# An antibody Fv against a Heyndrickxia HMA domain-containing protein

The starting design is an antibody Fv that lies across the strands of an HMA domain-containing protein from Heyndrickxia, with its long CDR-H3 reaching a helix and the C-terminal tail.

Target: MENMTVYAKNATDPSQIQLIEHELKKMDGIERVLSDTNDGEIKIEFNPGQLTQREIITKMEELNVHLILEE

Starting design: VH: EVQLVESGGGLVQPGGSLRLSCVASGLTLSNNAMSWVRQAPGKGLEWVSAIKAIGGNTYYSDSVKGRFTISRDSSMNTLYLQMDSLRVEDTAVYFCARIIPGIVVSDGNYEILRGYWGQGTLVTVSS VL: QSVVTQPPSVSAAPGQKVTISCSGGSFGDDRYFTSWYQQLPGTAPKLLIYDDSQRASGIPDRFSGSKSGTSATLDITGLQTGDEADYYCGTLNFFTKRLVFGGGTKLTVL

Folding the sequences together gives this model.
């Protein structure tokens, strides 16, 4: 199992968070999704033998999750 | 490259105040959860305070709650620790740290940057 | 508050393996994540492992972390004299970023 953490601009609304968590949990290989609506932090526990980080990021972008980039 | 530089330490009497600064370069403080960690001479590490990335919620250890205030200035890219009502037990080297690795997402790729610690600034509380 | 316990010291010869344990009340709670830090003499700490088992950028794979139920471990293989340092585990709360450090383990490489 691996973990990844992302920050999202639009992940602070409770209804948006519920949608994001629901859709991520449908993916084979997702074990757990933790979300903090106070700062848009999302931690995803997944099986790297079933899913890649790229596939998870792609799914989040399809859900219109606006990931915050560090520059 | 990322650099964190602490300053503002020194000698102060019990009951006094100091403000520590941590100037960041190579990272944007408002995009990162940041922490202060201290180490008394010859002792282990002790977490002091954290400020979350978005929203800026702040958290404190029980030993400093009500006396210390963490804050940041995004325009100066600087993290602060205001220390009031100082006690002899607060004597330590204070580190500014990103204890959670940073994240870069580009072209559908997910990259994790290093955690970073400053070199610390010494605070001595003594009469 | 929770106490996080580490052995005060461990030692092994160059080329061998050492295991440093970390235990306490927070290790049964899924909202806490384990990290490991190396502090070389006279220097600031350096992050080795985060999120229980993930190596930080630039950390060689001879350092590995794992977490099981009520405890966590740091394994160091192929010991080098430069690995002689203090090692700290920490438990990080996902929501509050509250971090509780263990007391530290001094590694001596004989």
């Amino acid at each position: 199992m691996e973990n990844m953490t992302v920050y999202a601009k639009n992940a602070t609304d409770p209804s948006q968070i519920q949608l994001i968590e629901h859709e991520l949990k449908k993916m084979d290989g997702i074990e757990r999704v933790l979300s903090d609506t106070n700062d848009g932090e999302i931690k995803i526990e997944f099986n790297p033998g079933q899913l890649t980080q790229r596939e998870i990021i792609t799914k989040m972008e399809e859900l219109n999750v606006h990931l915050i980039l560090e520059e | 490259e990322v650099q964190l530089v602490e300053s503002g330490g020194g000698l102060v009497q019990p009951g006094g105040s100091l403000r520590l600064s941590c100037v960041a370069s190579g990272l944007t403080l408002s995009n990162n959860a940041m922490s202060w960690v201290r180490q008394a001479p010859g002792k282990g590490l002790e977490w002091v305070s954290a400020i979350k990335a978005i929203g800026g919620n702040t958290y404190y250890s029980d030993s400093v709650k009500g006396r210390f205030t963490i804050s940041r200035d995004s325009s100066m890219n600087t993290l602060y620790l205001q220390m009031d009502s100082l006690r002899v037990e607060d004597t330590a080297v204070y580190f500014c740290a990103r204890i959670i690795p940073g994240i870069v997402v580009s072209d559908g790729n997910y990259e994790i940057l290093r955690g970073y610690w400053g070199q610390g600034t010494l605070v001595t509380v003594s009469s | 508050q929770s106490v996080v316990t580490q052995p005060p010291s461990v030692s092994a010869a160059p080329g061998q393996k050492v295991t440093i344990s970390c235990s306490g009340g927070s290790f049964g709670d899924d909202r806490y994540f384990t990290s490991w830090y190396q502090q070389l003499p006279g220097t600031a700490p350096k992050l080795l492992i985060y999120d229980d088992s993930q190596r930080a950028s630039g950390i060689p794979d001879r350092f590995s972390g794992s977490k099981s139920g009520t405890s966590a471990t740091l394994d160091i293989t192929g010991l080098q004299t430069g690995d002689e340092a203090d090692y700290y585990c920490g438990t990080l709360n996902f929501f509050t970023k509250r971090l509780v450090f263990g007391g530290g383990t001094k590694l001596t490489v004989l």

Binder residues carry H: or L: for the heavy or light chain, and target residues have no prefix. Numbering is sequential along each chain. All structures here are computed, and each change in binding is estimated from the modelled interface rather than measured.

The light chain sets L:F33 and L:F94 against strand residues L34 and K43, while L:D51 pairs with the charge of K43. H:K52 and L:K97 face an acidic patch formed by D36, D39 and E41. In CDR-H3, H:N109 and H:Y110 meet the helix, and H:R98 pairs with E70 in the tail. Each design is made from the running best, initially this Fv.

## CDR-L3 and the strand face

The first design makes L:F94→W in CDR-L3. The phenylalanine rests against L34, S35, D36, E41 and K43. Once the mutation is introduced, the Fv is predicted to become a weaker binder. Tryptophan keeps L34, E41 and K43 but loses S35 and D36, and the pose shifts. The larger ring probably cannot settle into the same space, and phenylalanine stays.

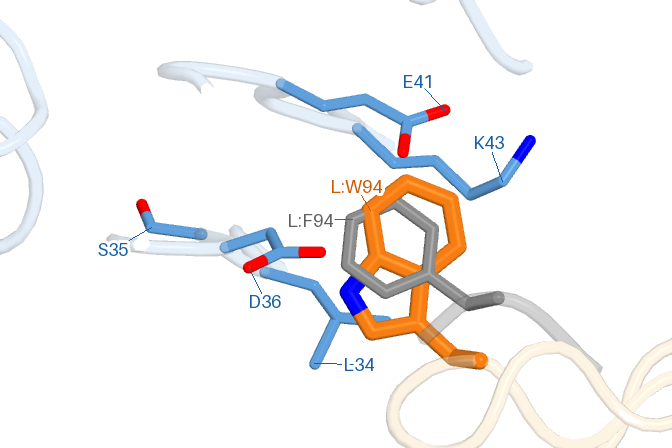
L:F94→W, with the old side chain in gray, the new one in orange, and target residues L34, S35, D36, E41 and K43 in blue. The close-ups each come from a single predicted structure, whose polar contacts are dashed; a bond that most other predictions lack is treated as absent in the text.

Next door, L:F95→L replaces a ring that lies against D36. With this mutation, the binder is expected to bind far less tightly. The model no longer places it reliably, so no new contacts can be read. A flat ring may support the shape of CDR-L3 in a way that branched leucine cannot. The mutation is dropped.

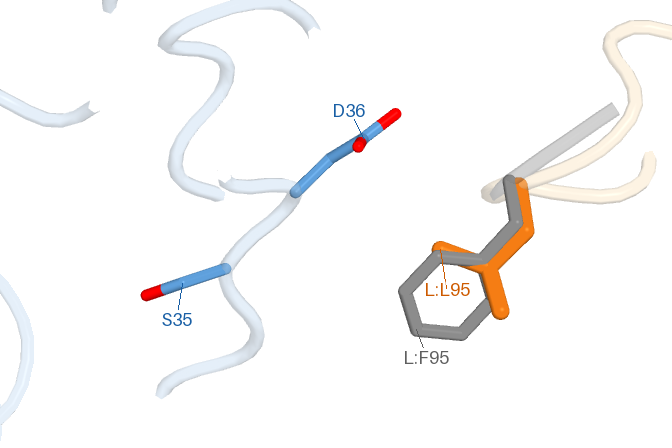
L:F95→L beside target residues S35 and D36.

## CDR-L2 and the target's N-terminus

L:Q54→R changes a CDR-L2 glutamine that touches E2. After the change, the modelled binder holds on about as tightly as the running best does. Arginine forms a salt bridge with E2 and hydrogen bonds to Q53 and the backbone of N3. These may only repay the cost of taking a flexible, charged side chain out of water. Glutamine is retained.

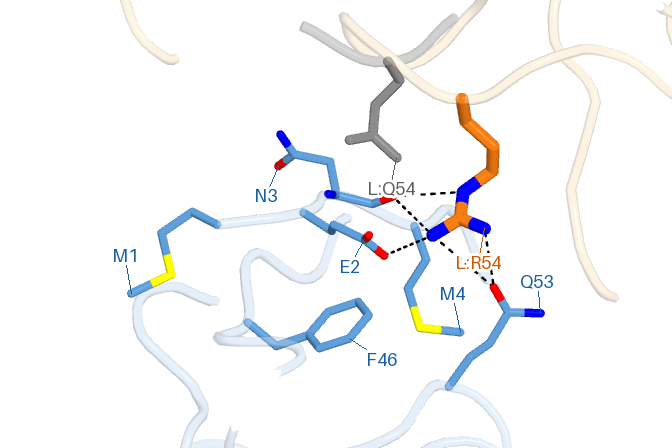
L:Q54→R with target residues M1, E2, N3, M4, F46 and Q53.

## The heavy-chain loops and CDR-L3

The next design combines H:N109→F + H:Y110→L + H:L113→V + L:F94→W. In CDR-H3, H:N109 hydrogen bonds to R54, H:Y110 lies against M4, Q53 and I57, and H:L113 grazes E70. L:F94 covers the strand face. Against the target, the prediction is a regression from the running best, and the set is discarded. The pose is uncertain. Tryptophan was unfavorable alone and may contribute here, but the heavy-chain effects cannot be separated.

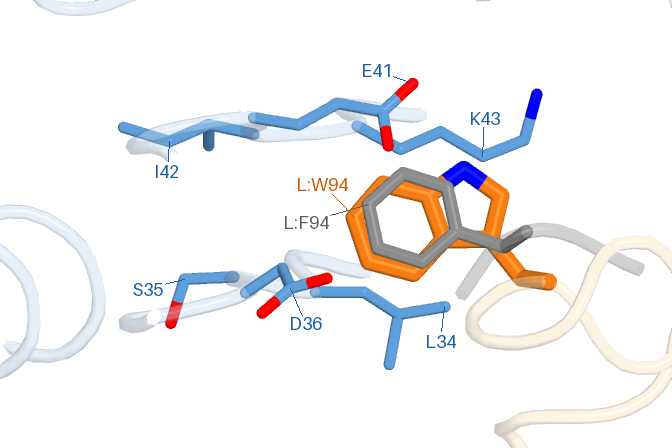
L:F94→W from the combined design, with target residues L34, S35, D36, E41, I42 and K43.

Another combination is H:T28→N + H:I54→L + H:L113→I + L:F94→L. H:T28 in CDR-H1 and H:L113 only brush the tail, at E71 and E70 respectively. H:I54 in CDR-H2 sits against Y7, D39 and I68, and L:F94 spans the strands. Carrying these mutations, the binder is predicted to bind far worse than the running best, and none is kept. No dependable pose emerges. Losing the ring at L:F94 is a plausible cause, although even moving a methyl branch, as at H:I54, can disturb a close fit.

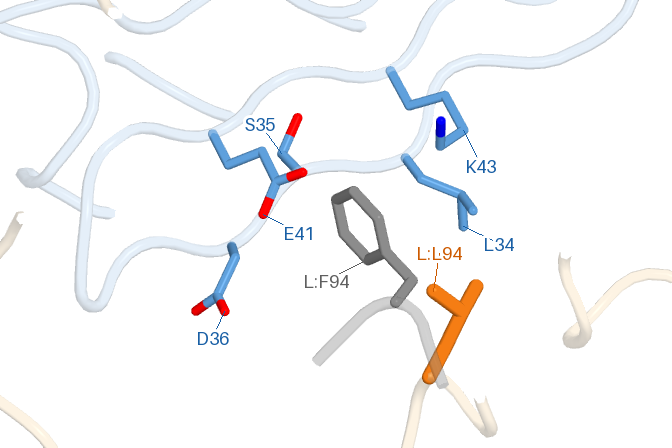
L:F94→L, with the variant laid onto the earlier design's pose, beside target residues L34, S35, D36, E41 and K43.

H:I112→R alters a CDR-H3 residue that makes no consistent contact with the target. Once arginine is introduced, the Fv becomes a tighter binder in the prediction, and this design is the new running best. The arginine has no regular partner in this model either, but H:I103 gains packing against E70, and H:V104 gains a backbone-to-backbone hydrogen bond with it. The loop may be settling differently, and added positive charge may suit this acidic target.

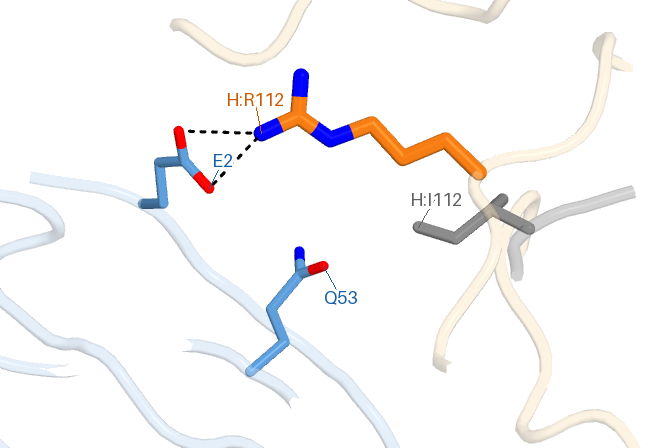
H:I112→R with target residues E2 and Q53.

## The light chain around K43

L:D51→T changes the CDR-L2 aspartate that forms a salt bridge with K43 and meets N3 through packing and a backbone hydrogen bond. With threonine, the binder is expected to bind much less tightly. Its placement becomes unreliable. Threonine can hydrogen bond but has no charge to offer the lysine, which likely explains the loss. Aspartate stays.

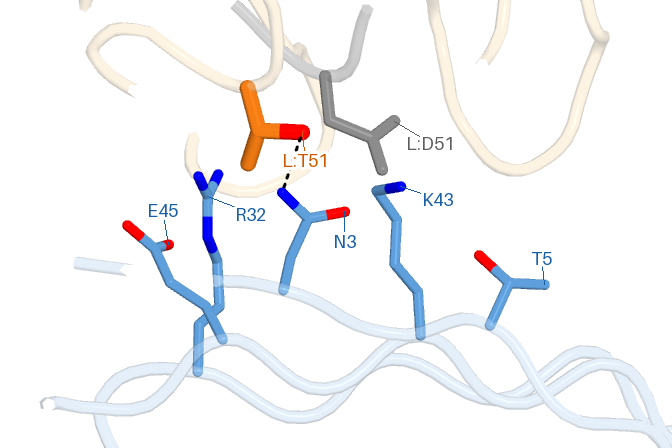
L:D51→T among target residues N3, T5, R32, K43 and E45.

L:D51→H replaces the same partner of K43 and N3 with a polar ring. After this mutation, the binder is predicted to hold on far more loosely than the running best does. The pose is again unresolved, and the mutation is rejected. Histidine is bulkier than threonine and mostly neutral, so the two results together suggest a need for a compact negative group.

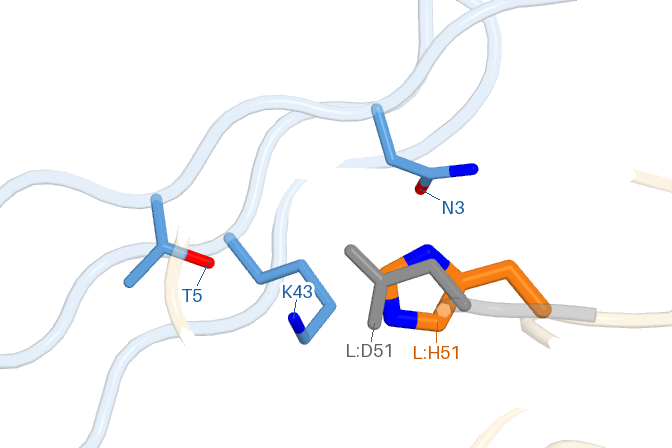
L:D51→H with target residues N3, T5 and K43.

In CDR-L1, L:F33→Q replaces a ring that lies against R32, L34 and K43 in the running best. The computed result is a large regression, with no trustworthy pose. Leucine and the hydrocarbon stems of arginine and lysine offer a nonpolar surface, which glutamine probably covers poorly. Phenylalanine remains.

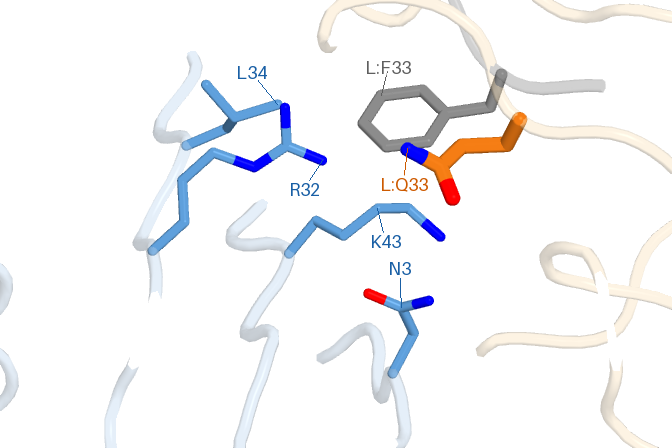
L:F33→Q with target residues N3, R32, L34 and K43.

## The acidic patch, the helix and the tail

The next design is H:K52→R + H:A53→P + H:S106→I + H:Y110→P. In CDR-H2, H:K52 forms salt bridges with D36 and D39, and H:A53 touches Y7. In CDR-H3, H:S106 shares a backbone hydrogen bond with E70, while H:Y110 contacts M4 and Q53 and bonds to the backbone of T5. Carrying this set, the binder is predicted to bind better than the running best, and all four mutations go forward.

H:R52 now pairs with D39 and E41 and hydrogen bonds to Y7, which H:P53 still touches. H:I106 only grazes E70, and H:P110 has no consistent contact. Elsewhere, H:I54 gains A8 and L:K97 gains a salt bridge with D39, while H:V104 loses its contacts with L69 and E70. Arginine's broad charged group may fit the acidic patch well, and the prolines may stiffen their loops, but no single mutation can take the credit.

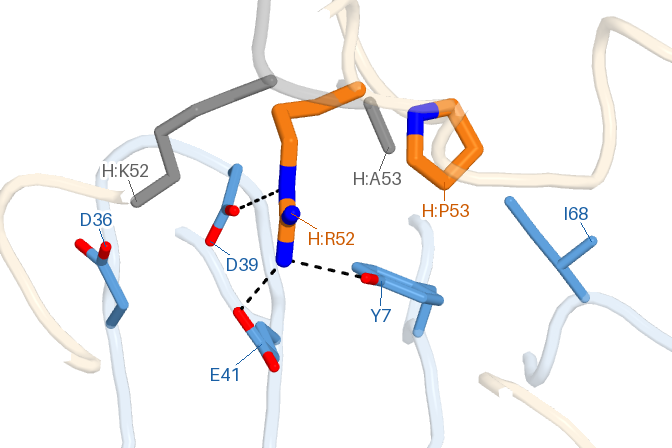
H:K52→R + H:A53→P with target residues Y7, D36, D39, E41 and I68.

H:I106→M + H:D107→K + H:G108→T + L:F94→P changes the middle of CDR-H3 along with CDR-L3. H:I106 brushes E70, H:D107 brushes R54, and H:G108 has no regular partner, while L:F94 still covers the strand face. Once these are introduced, the Fv is predicted to become a much weaker binder, and they are set aside. The model cannot settle on a pose. Proline removes the aromatic ring and constrains the backbone, a likely cost, though losing the flexible glycine could also matter.

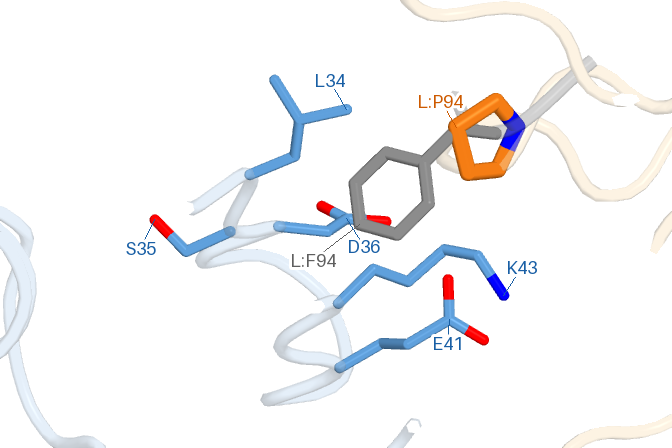
L:F94→P with target residues L34, S35, D36, E41 and K43.

H:I106→G removes a side chain at a position that only skims E70. With glycine, the binder is expected to bind about as tightly as before. The light touch on E70 persists. H:I103 trades Y7 for packing on M4 and a backbone hydrogen bond with T5, and H:V104 gains I68. The isoleucine side chain thus seems to contribute little, although it stays in the running best.

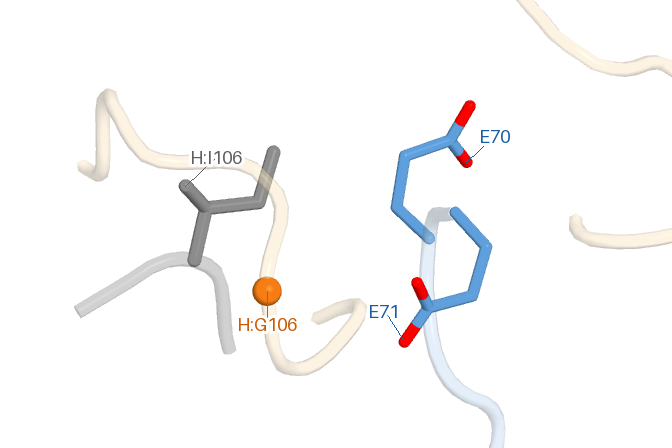
H:I106→G near target residues E70 and E71.

Next comes H:N32→F + H:I103→L + H:D107→A + L:K97→H. H:N32 in CDR-H1 hydrogen bonds to E70, H:I103 nestles against V6, Y7 and I68, and H:D107 grazes R54. L:K97 in CDR-L3 forms salt bridges with D36, D39 and E41. After these mutations, the modelled binder holds on far more loosely than the running best does, and none is kept.

H:F32 and H:V104 now rest against E70, H:L103 touches M4 instead of the isoleucine's partners, and H:A107 has no lasting contact. L:H97 offers just a hydrogen bond to E41. Losing the positive charge at the acidic patch is a likely cause, but the design does not isolate it.

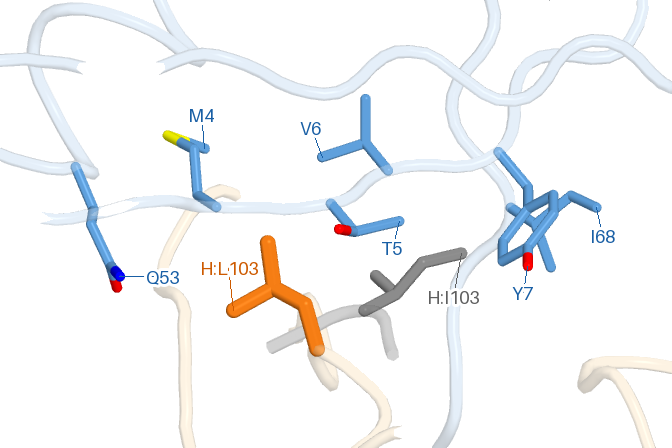
H:I103→L with target residues M4, T5, V6, Y7, Q53 and I68.

H:E111→R reverses the charge of a CDR-H3 residue with no regular target contact. The predicted result is an improvement on the running best, and the mutation is carried forward. Arginine finds no steady partner itself. Around the tail, however, H:L27 gains packing against E71, H:R98 a salt bridge with E71, and H:N31 a hydrogen bond to the backbone of E70. H:N32 loses its bond to E70, and H:I103 leaves Y7. The benefit appears indirect, perhaps through reduced repulsion from the acidic target.

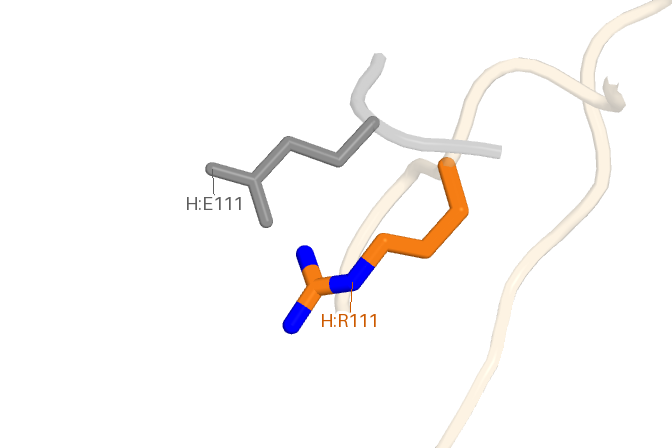
H:E111→R, with the old binder laid onto the new pose and no target residue close enough to draw.

## The light-chain periphery

L:G28→N adds a side chain at a CDR-L1 position without consistent target contact. Carrying it, the binder is predicted to bind like the running best. Asparagine also finds no partner, while L:Q54 gains contact with N3 and L:F95 loses D36. The position is probably too distant to matter much, and glycine is retained.

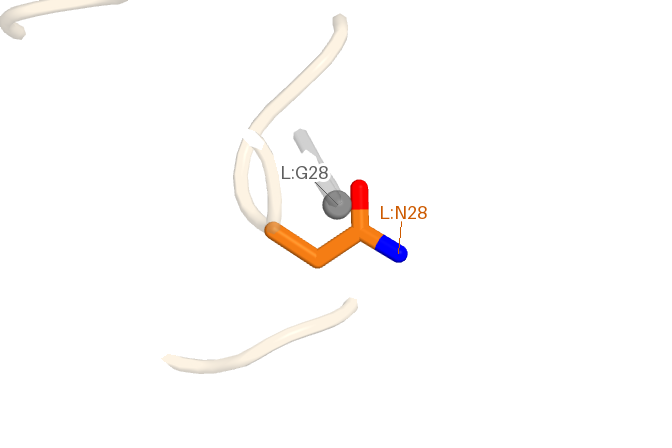
L:G28→N, with no target residue near enough to show.

L:A56→P changes a CDR-L2 residue that likewise sits off the target. Once proline is introduced, the modelled Fv is neither a tighter nor a weaker binder. Proline stays out of contact, though H:V104 gains E71 and L:D51 gains hydrogen bonds to N3 and T5. The loop seems to tolerate the constraint without profiting from it, and alanine stays.

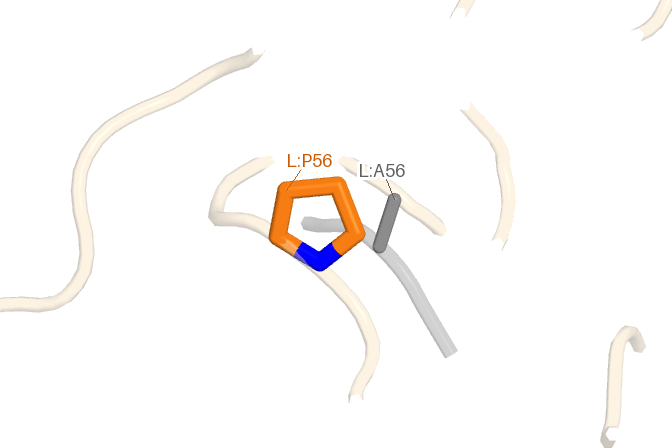
L:A56→P, with no target residue within drawing range.

L:L99→Y replaces a CDR-L3 leucine that has no steady contact with the target. With tyrosine, the binder is expected to bind less tightly, so leucine remains. Tyrosine does not engage the target either, but L:F95 loses D36 and L:K97 loses its salt bridge with D39. The bulkier residue may disturb the packing that positions these neighbors.

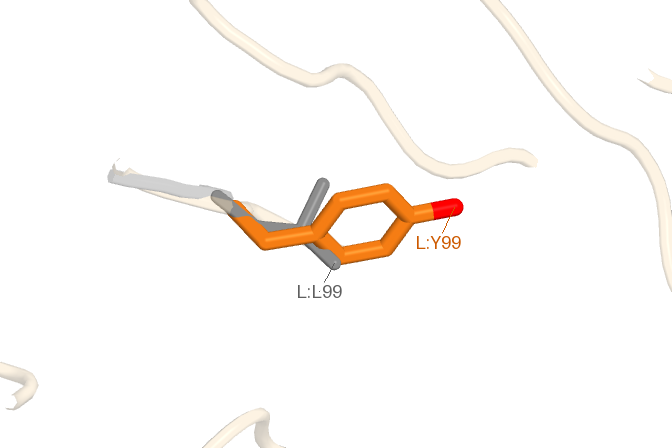
L:L99→Y, with no target residue close enough to appear.

L:S53→N lengthens a CDR-L2 side chain that has no regular target partner. After this mutation, the binder is predicted to hold on about as tightly as the running best does. Asparagine hydrogen bonds to the backbone of M1, but a bond to a presumably mobile chain end may be worth little. Serine is kept.

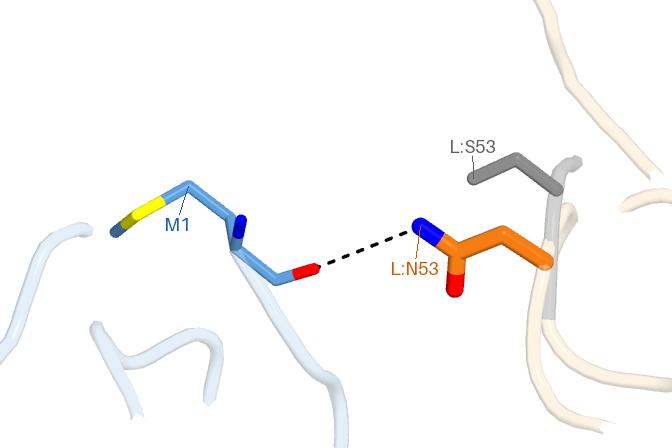
L:S53→N beside target residue M1.

## The whole interface

The best design overall carries H:K52→R + H:A53→P + H:S106→I + H:Y110→P + H:E111→R + H:I112→R. It is predicted to bind far better than the start, with a confidently modelled interface.

Final design: VH: EVQLVESGGGLVQPGGSLRLSCVASGLTLSNNAMSWVRQAPGKGLEWVSAIRPIGGNTYYSDSVKGRFTISRDSSMNTLYLQMDSLRVEDTAVYFCARIIPGIVVIDGNPRRLRGYWGQGTLVTVSS VL: QSVVTQPPSVSAAPGQKVTISCSGGSFGDDRYFTSWYQQLPGTAPKLLIYDDSQRASGIPDRFSGSKSGTSATLDITGLQTGDEADYYCGTLNFFTKRLVFGGGTKLTVL

Some introduced residues have contacts here that they lacked on arrival. H:R112 forms a salt bridge with E2 and bonds to the backbone of N3, and H:P110 lies against Q53, R54 and I57 on the helix.

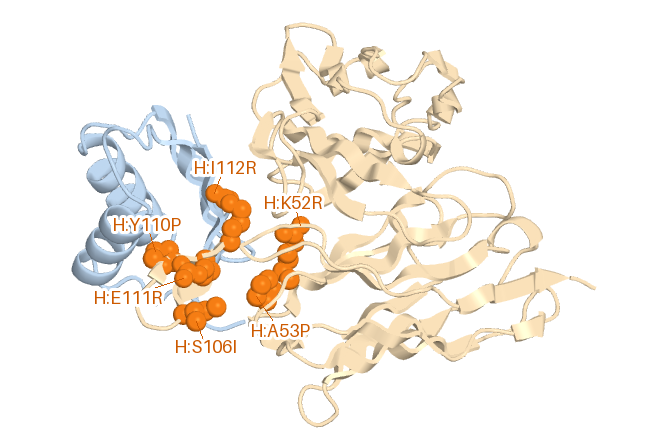
The final complex, with the target in pale blue, the binder in pale orange, and side chains that differ from the start as orange spheres.

On the target's strands, the predictions favor phenylalanine at L:F33, L:F94 and L:F95, with aspartate at L:D51 to meet K43. At the acidic patch of D36, D39 and E41, they favor designs with positive side chains at H:52 and L:97, although those positions change only in combinations. Along the tail, the favored design uses nonpolar packing from H:I54, H:V104 and H:V105, backbone hydrogen bonds, and a salt bridge from H:R98. Arginines at H:111 and H:112 each help as single mutations.

The predictions argue against resizing or removing the light-chain rings, neutralizing L:D51, or placing a bulkier residue at L:99. Extra polar contacts from CDR-L2 to the target's N-terminus bring no clear gain. Overall, they favor preserving the light chain's aromatic and charged contacts while making CDR-H3 more positive.